User: The target is bacterial DNA polymerase beta.

Target sequence: MVADSIGIKAKYDQEVPVYPDQKTLEEICRKVVETAHPLRIILFGSAARGEMHQDSDVDILVLIPEGTHRLHTAMDLHQAMLDVNAEVAVDFVVAWPSQLEKHGASPYLIYRDVLREGMELYNAAA

Starting binder: MFPSEEEIKFFVRQLYLIGNKDPLAFLEFLGEQGIDPKKMSPEEKKAYVDLFNRYFEEFKRERRR

Expert: All structures here are modeled, so every effect on binding is a prediction, not a measurement.

User: What does R63Q do to the binder?

Expert: It scores below the starting design. The swap removes a positive charge from the binder's C-terminal tail. Neither version is placed reliably on the target, so contacts cannot explain the drop. The starting sequence remains the working design.

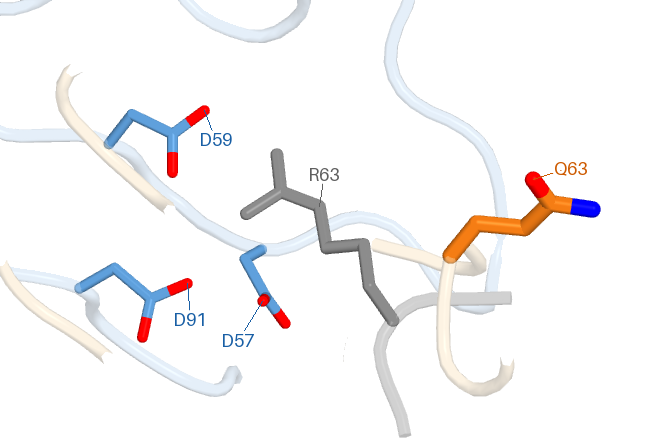
R63Q with target D57, D59 and D91, showing the old side chain in gray, the new one in orange and target residues in blue. Each close-up shows one of several predicted models, with close polar atoms joined by dashes; the text counts only contacts that most of the models share.

User: How about P3F?

Expert: This candidate is predicted to bind more weakly and is set aside. An aromatic ring replaces a rigid proline in the binder's N-terminal loop. The binding mode is uncertain before and after, leaving the cause open.

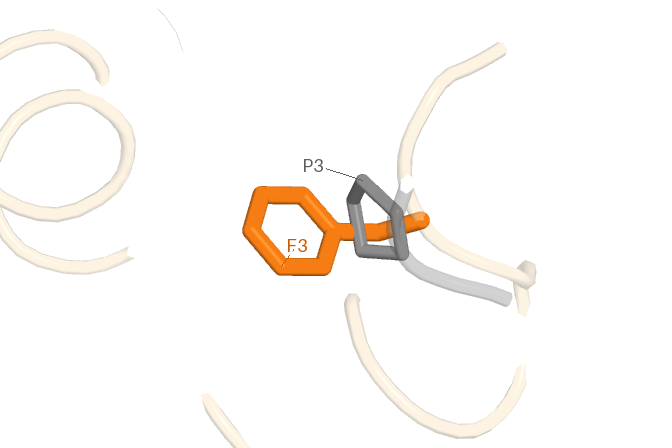
P3F, with the old binder laid onto the new pose and no target residue near enough to draw.

User: And R65Y, at the other end?

Expert: It is predicted to be neutral. The binder's last residue goes from charged to aromatic, and the complex still has no dependable arrangement. The working design keeps R65.

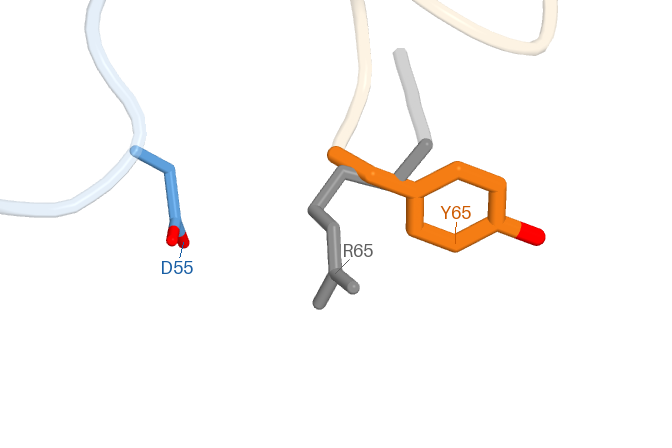
R65Y, shown with target D55.

User: What happens with E7Q?

Expert: It scores about level with the working design. Glutamine keeps the length of this side chain in the binder's first helix while removing its charge. The candidate does take a definite position, with Q7 against target M75, but that brings no computed advantage and E7 stays.

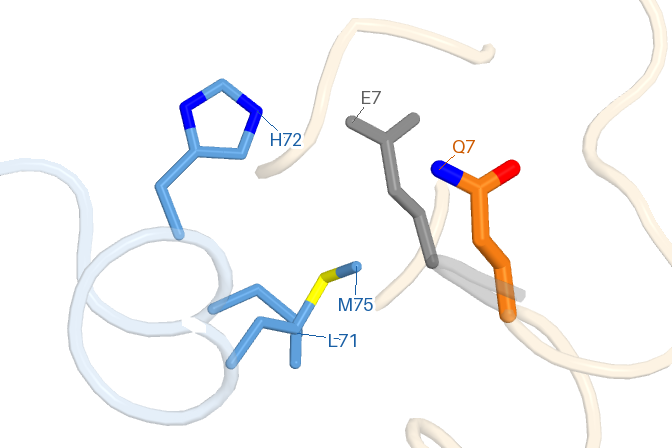
E7Q, shown with target L71, H72 and M75.

User: What about I18V?

Expert: The calculation disfavors it, so I18 stays. Valine keeps the branched shape but is a carbon shorter. Less hydrophobic surface at the end of the first helix might be the cost, though neither model is certain enough to show it.

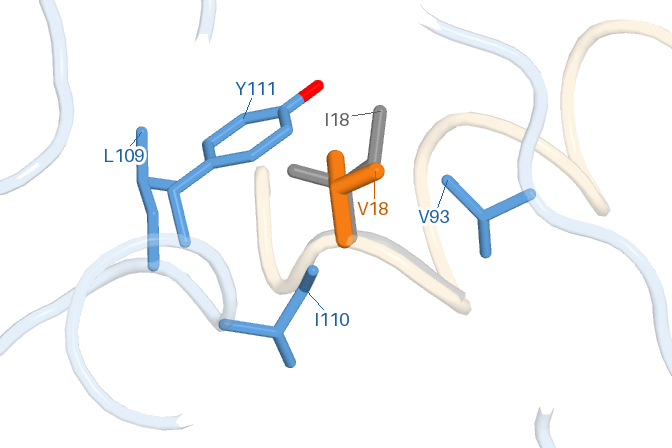
I18V, shown with target V93, L109, I110 and Y111.

User: How does F10M fare?

Expert: It is predicted to bind more tightly. Where the starting design has no settled placement, this candidate docks with M10, in its first helix, against target L71, A74, M75 and H78. These form a largely hydrophobic patch on a helix, and flexible methionine plausibly follows that surface better than a rigid ring. The candidate becomes the working design.

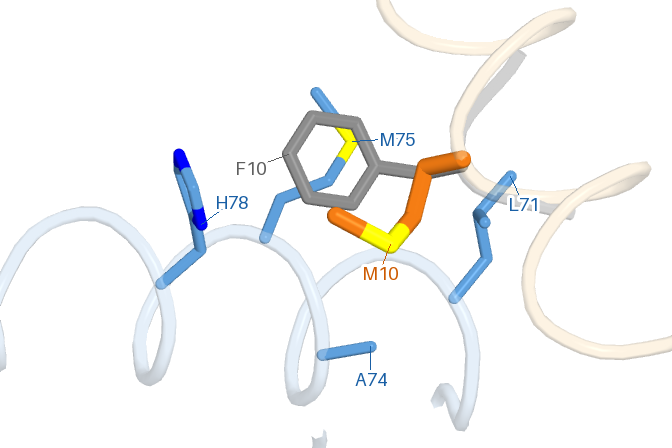
F10M, shown with target L71, A74, M75 and H78.

User: On that background, what does I18A do?

Expert: It underperforms badly in silico. In the working design, binder I18 rests against target V93, I110 and Y111, and its backbone hydrogen-bonds to that of I110. With alanine, the binder can no longer be placed reliably. Alanine could still make the backbone bond, so lost hydrophobic bulk is the likelier cause, in keeping with the valine result. I18 is retained.

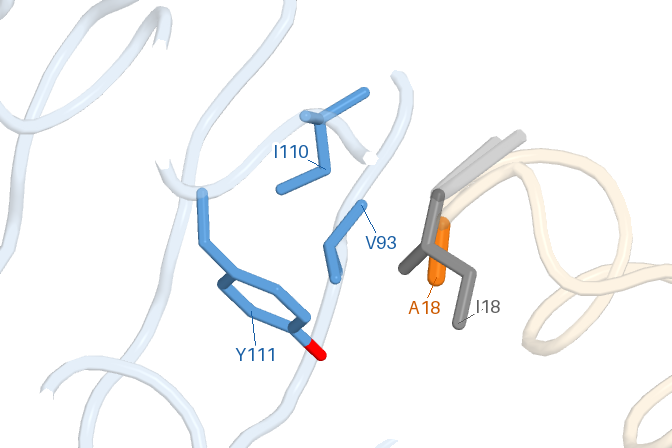
I18A, shown with target V93, I110 and Y111.

User: And M10A?

Expert: This swap is predicted to be strongly deleterious. Binder M10 reaches across target L71, A74, M75 and H78, whereas the alanine candidate has no clear binding mode. A methyl group is probably too small to cover the patch. The working design keeps M10.

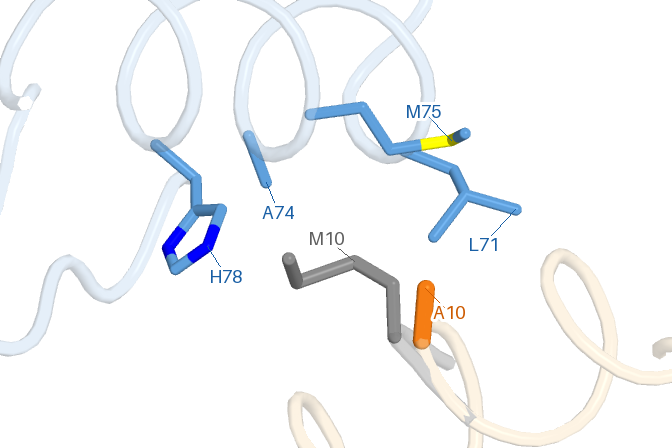
M10A laid onto the earlier design's pose, with target L71, A74, M75 and H78.

User: What about its neighbor, with F11L?

Expert: The calculation has no real preference. Binder F11 leans on target L71, while leucine only grazes it. Elsewhere, binder I18 picks up a contact with target L109. The changes may offset each other, or the ring may contribute little. The swap is not carried forward.

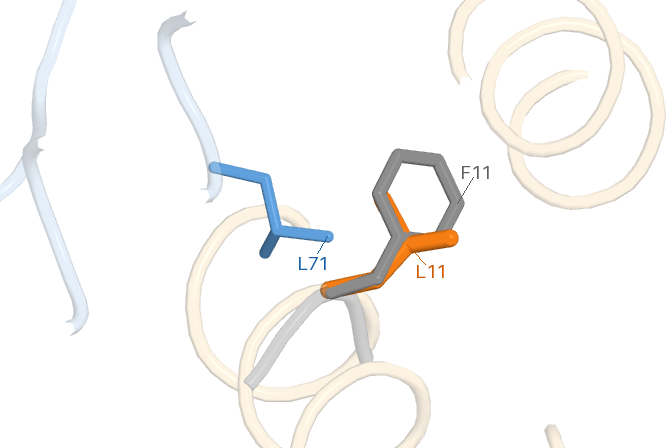
F11L, shown with target L71.

User: What if E7D, F11Q and Q14N come together?

Expert: That candidate scores far below the working design and is dropped. Beforehand, binder E7 hydrogen-bonds to target H72 and touches M75, binder F11 covers target L71, and binder Q14 hydrogen-bonds to the backbone of target F92 and V94. Afterward, the placement is uncertain.

Aspartate and asparagine keep the original chemistry but are each a carbon shorter, so they may fail to reach their partners. F11Q also puts a polar group beside a hydrophobic residue. The blame cannot be assigned to any single swap.

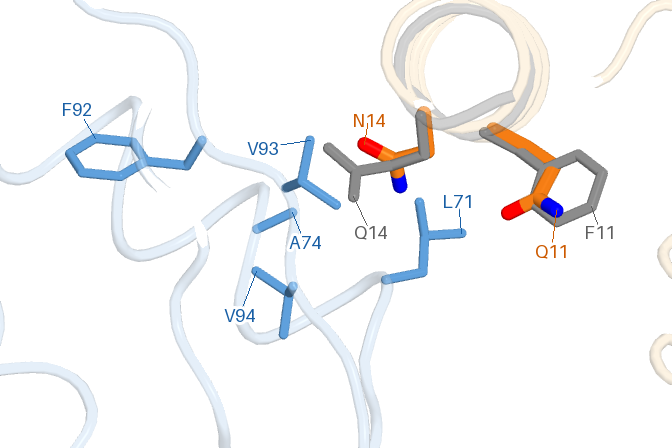
Q14N and F11Q laid onto the earlier design's pose, with target L71, A74, F92, V93 and V94.

User: How about M10F, F11M and R13Y?

Expert: Together they outperform the working design in silico, and all three are carried forward. Binder F10 meets the same target residues as M10 did, and binder M11 takes over the contact with target L71. At position 13, a salt bridge to target D91 becomes a hydrogen bond from tyrosine.

The interface also shifts elsewhere. Binder I18 gains contact with target L109, and E32 and Q33 in the binder's second helix meet target W96 and L71, respectively. Binder E7 loses its hydrogen bond to target H72, and binder R63 loses both its contact with target D57 and its salt bridge to D59. Broader packing may outweigh those losses, but no swap can be credited alone.

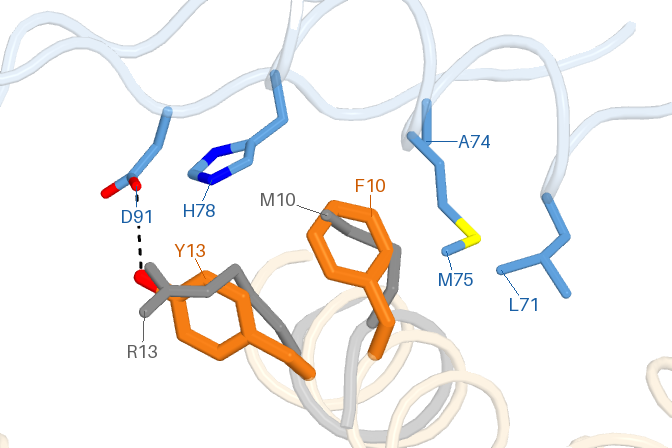
M10F and R13Y, shown with target L71, A74, M75, H78 and D91.

User: What does Y13L do from there?

Expert: It is predicted to be beneficial, and L13 joins the working design. The tyrosine's hydrogen bond to target D91 disappears, leucine makes no lasting contact with the target, and binder I18 loses its touch on target L109. These contacts do not explain the gain. Leucine favors helices and might steady the binder's first helix, but that is an inference.

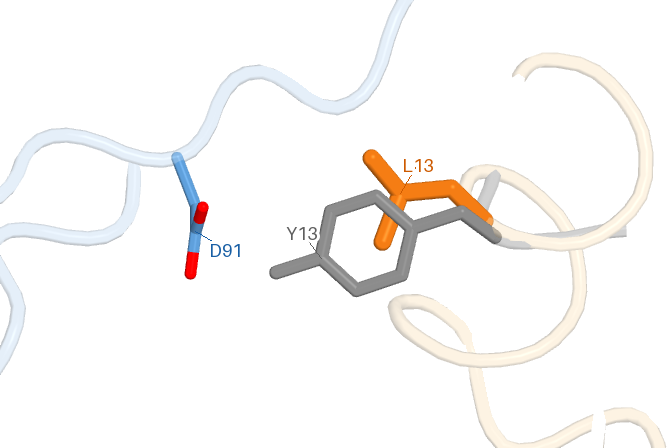
Y13L, shown with target D91.

User: What about Q14G, L17V and E32D together?

Expert: This candidate is predicted to bind much more weakly and is not kept. In the working design, Q14 touches target A74 and hydrogen-bonds to the backbone of F92 and V94. Binder L17 lies over D91 and V93 on that same target strand. Binder E32 forms a salt bridge with target R70 and rests against W96.

With the swaps, no trustworthy complex emerges. Glycine removes the amide that reaches the strand, while valine and aspartate shorten the other side chains. All three also suit a helix less well, so lost contacts and a less stable fold could both contribute.

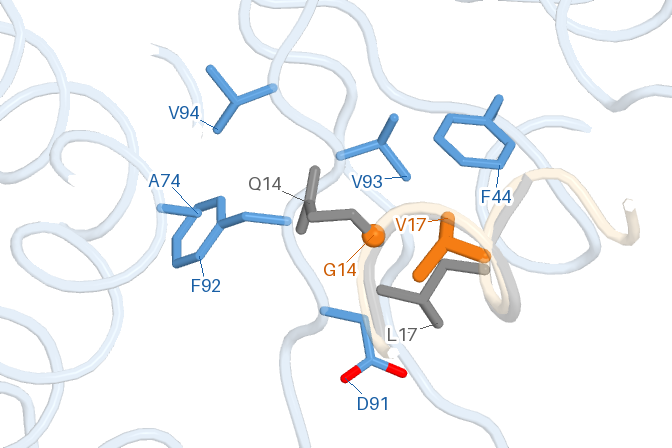
L17V and Q14G laid onto the earlier design's pose, with target F44, A74, D91, F92, V93 and V94.

User: And I18Y, N20H and R65L?

Expert: The calculation strongly disfavors them, leaving the working design unchanged. Before the swaps, binder I18 sits among target V93, I110 and Y111, and binder N20, in the following loop, touches target L109. Binder R65 forms salt bridges with target D57, D59 and D91. The candidate's position on the target is unresolved. Tyrosine may be too bulky, histidine may fit the loop poorly, and leucine cannot pair with acids, but these effects cannot be separated.

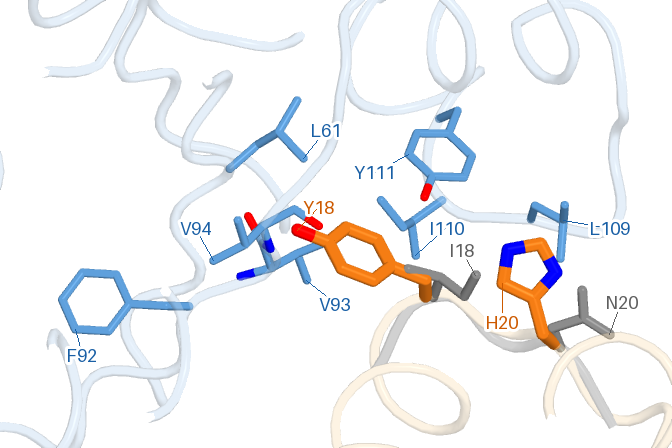
I18Y and N20H laid onto the earlier design's pose, with target residues including V93, L109, I110 and Y111.

User: What does F10Y do?

Expert: It scores far below the working design and is discarded. Binder F10 at this stage contacts target A74, M75 and H78, and adding just a hydroxyl leaves the binder without a well-defined placement. The patch probably lacks room for the longer side chain, or buries its polar tip without a suitable partner.

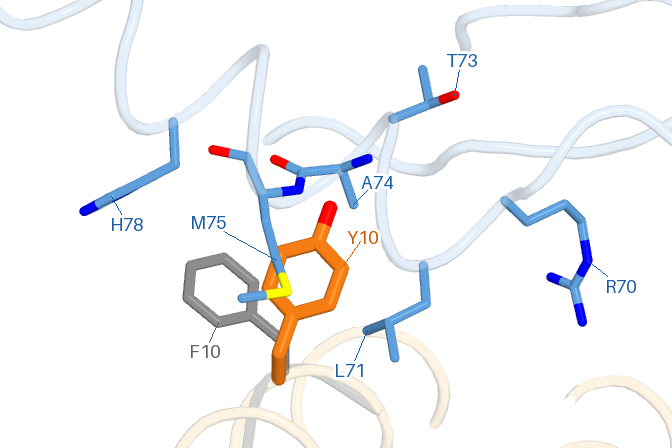
F10Y laid onto the earlier design's pose, with target R70, L71, T73, A74, M75 and H78.

User: And F10M on this background?

Expert: It is predicted to bind more tightly and becomes the working design. Methionine keeps the ring's contacts with target A74, M75 and H78 and also reaches L71. As a single swap, it now outperforms phenylalanine in silico on two backgrounds, plausibly because it adapts better to the patch. This suggests that the earlier combination containing M10F gained through its other swaps.

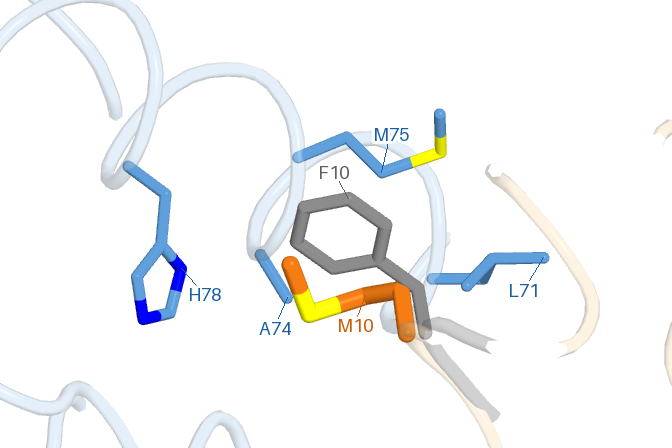
F10M, shown with target L71, A74, M75 and H78.

User: Which design comes out best overall?

Expert: That last candidate, which carries F10M, F11M and R13L relative to the start. It scores far above the starting design, and its interface is predicted with confidence.

Final binder: MFPSEEEIKMMVLQLYLIGNKDPLAFLEFLGEQGIDPKKMSPEEKKAYVDLFNRYFEEFKRERRR

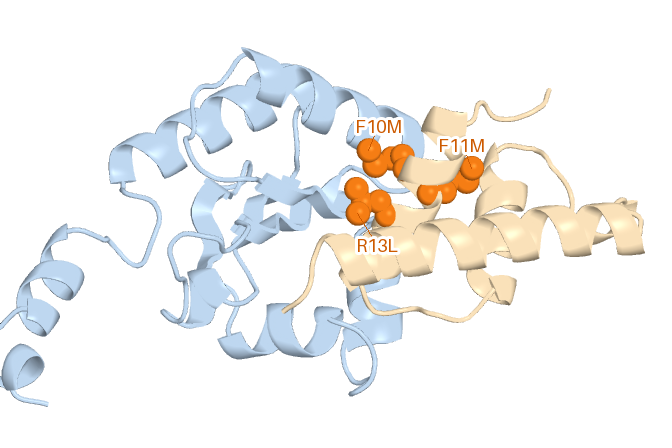
The whole final complex, with the target in pale blue, the binder in pale orange and side chains that differ from the start as orange spheres.

User: So what does this target want from a binder?

Expert: The predictions favor a helix that spans two hydrophobic sites. At binder position 10, they prefer methionine against target L71, A74, M75 and H78, with phenylalanine behind it and alanine or tyrosine strongly disfavored. At position 18, they prefer isoleucine to smaller side chains against target V93, I110 and Y111.

Between those sites, binder Q14 hydrogen-bonds to the backbone of target F92 and V94, and binder L17 covers target D91 and V93. A long amide and a leucine appear suitable there, although both are changed only in combinations. Binder position 11 seems to accept several hydrophobic side chains beside target L71, and position 13 favors leucine over tyrosine without needing a direct contact.

Around the edge of the final model, binder E7 hydrogen-bonds to target H72, binder F29 and E32 meet target R70, and binder Q33 hydrogen-bonds to target H69. The binder's R63 and R65 pair with target D91 and D59, respectively. Support for these contacts is thinner, and E7Q and R65Y are predicted to be neutral on the starting design.

The predictions argue against shrinking binder positions 10 and 18, adding a hydroxyl to the ring at 10, or shortening several interface side chains at once.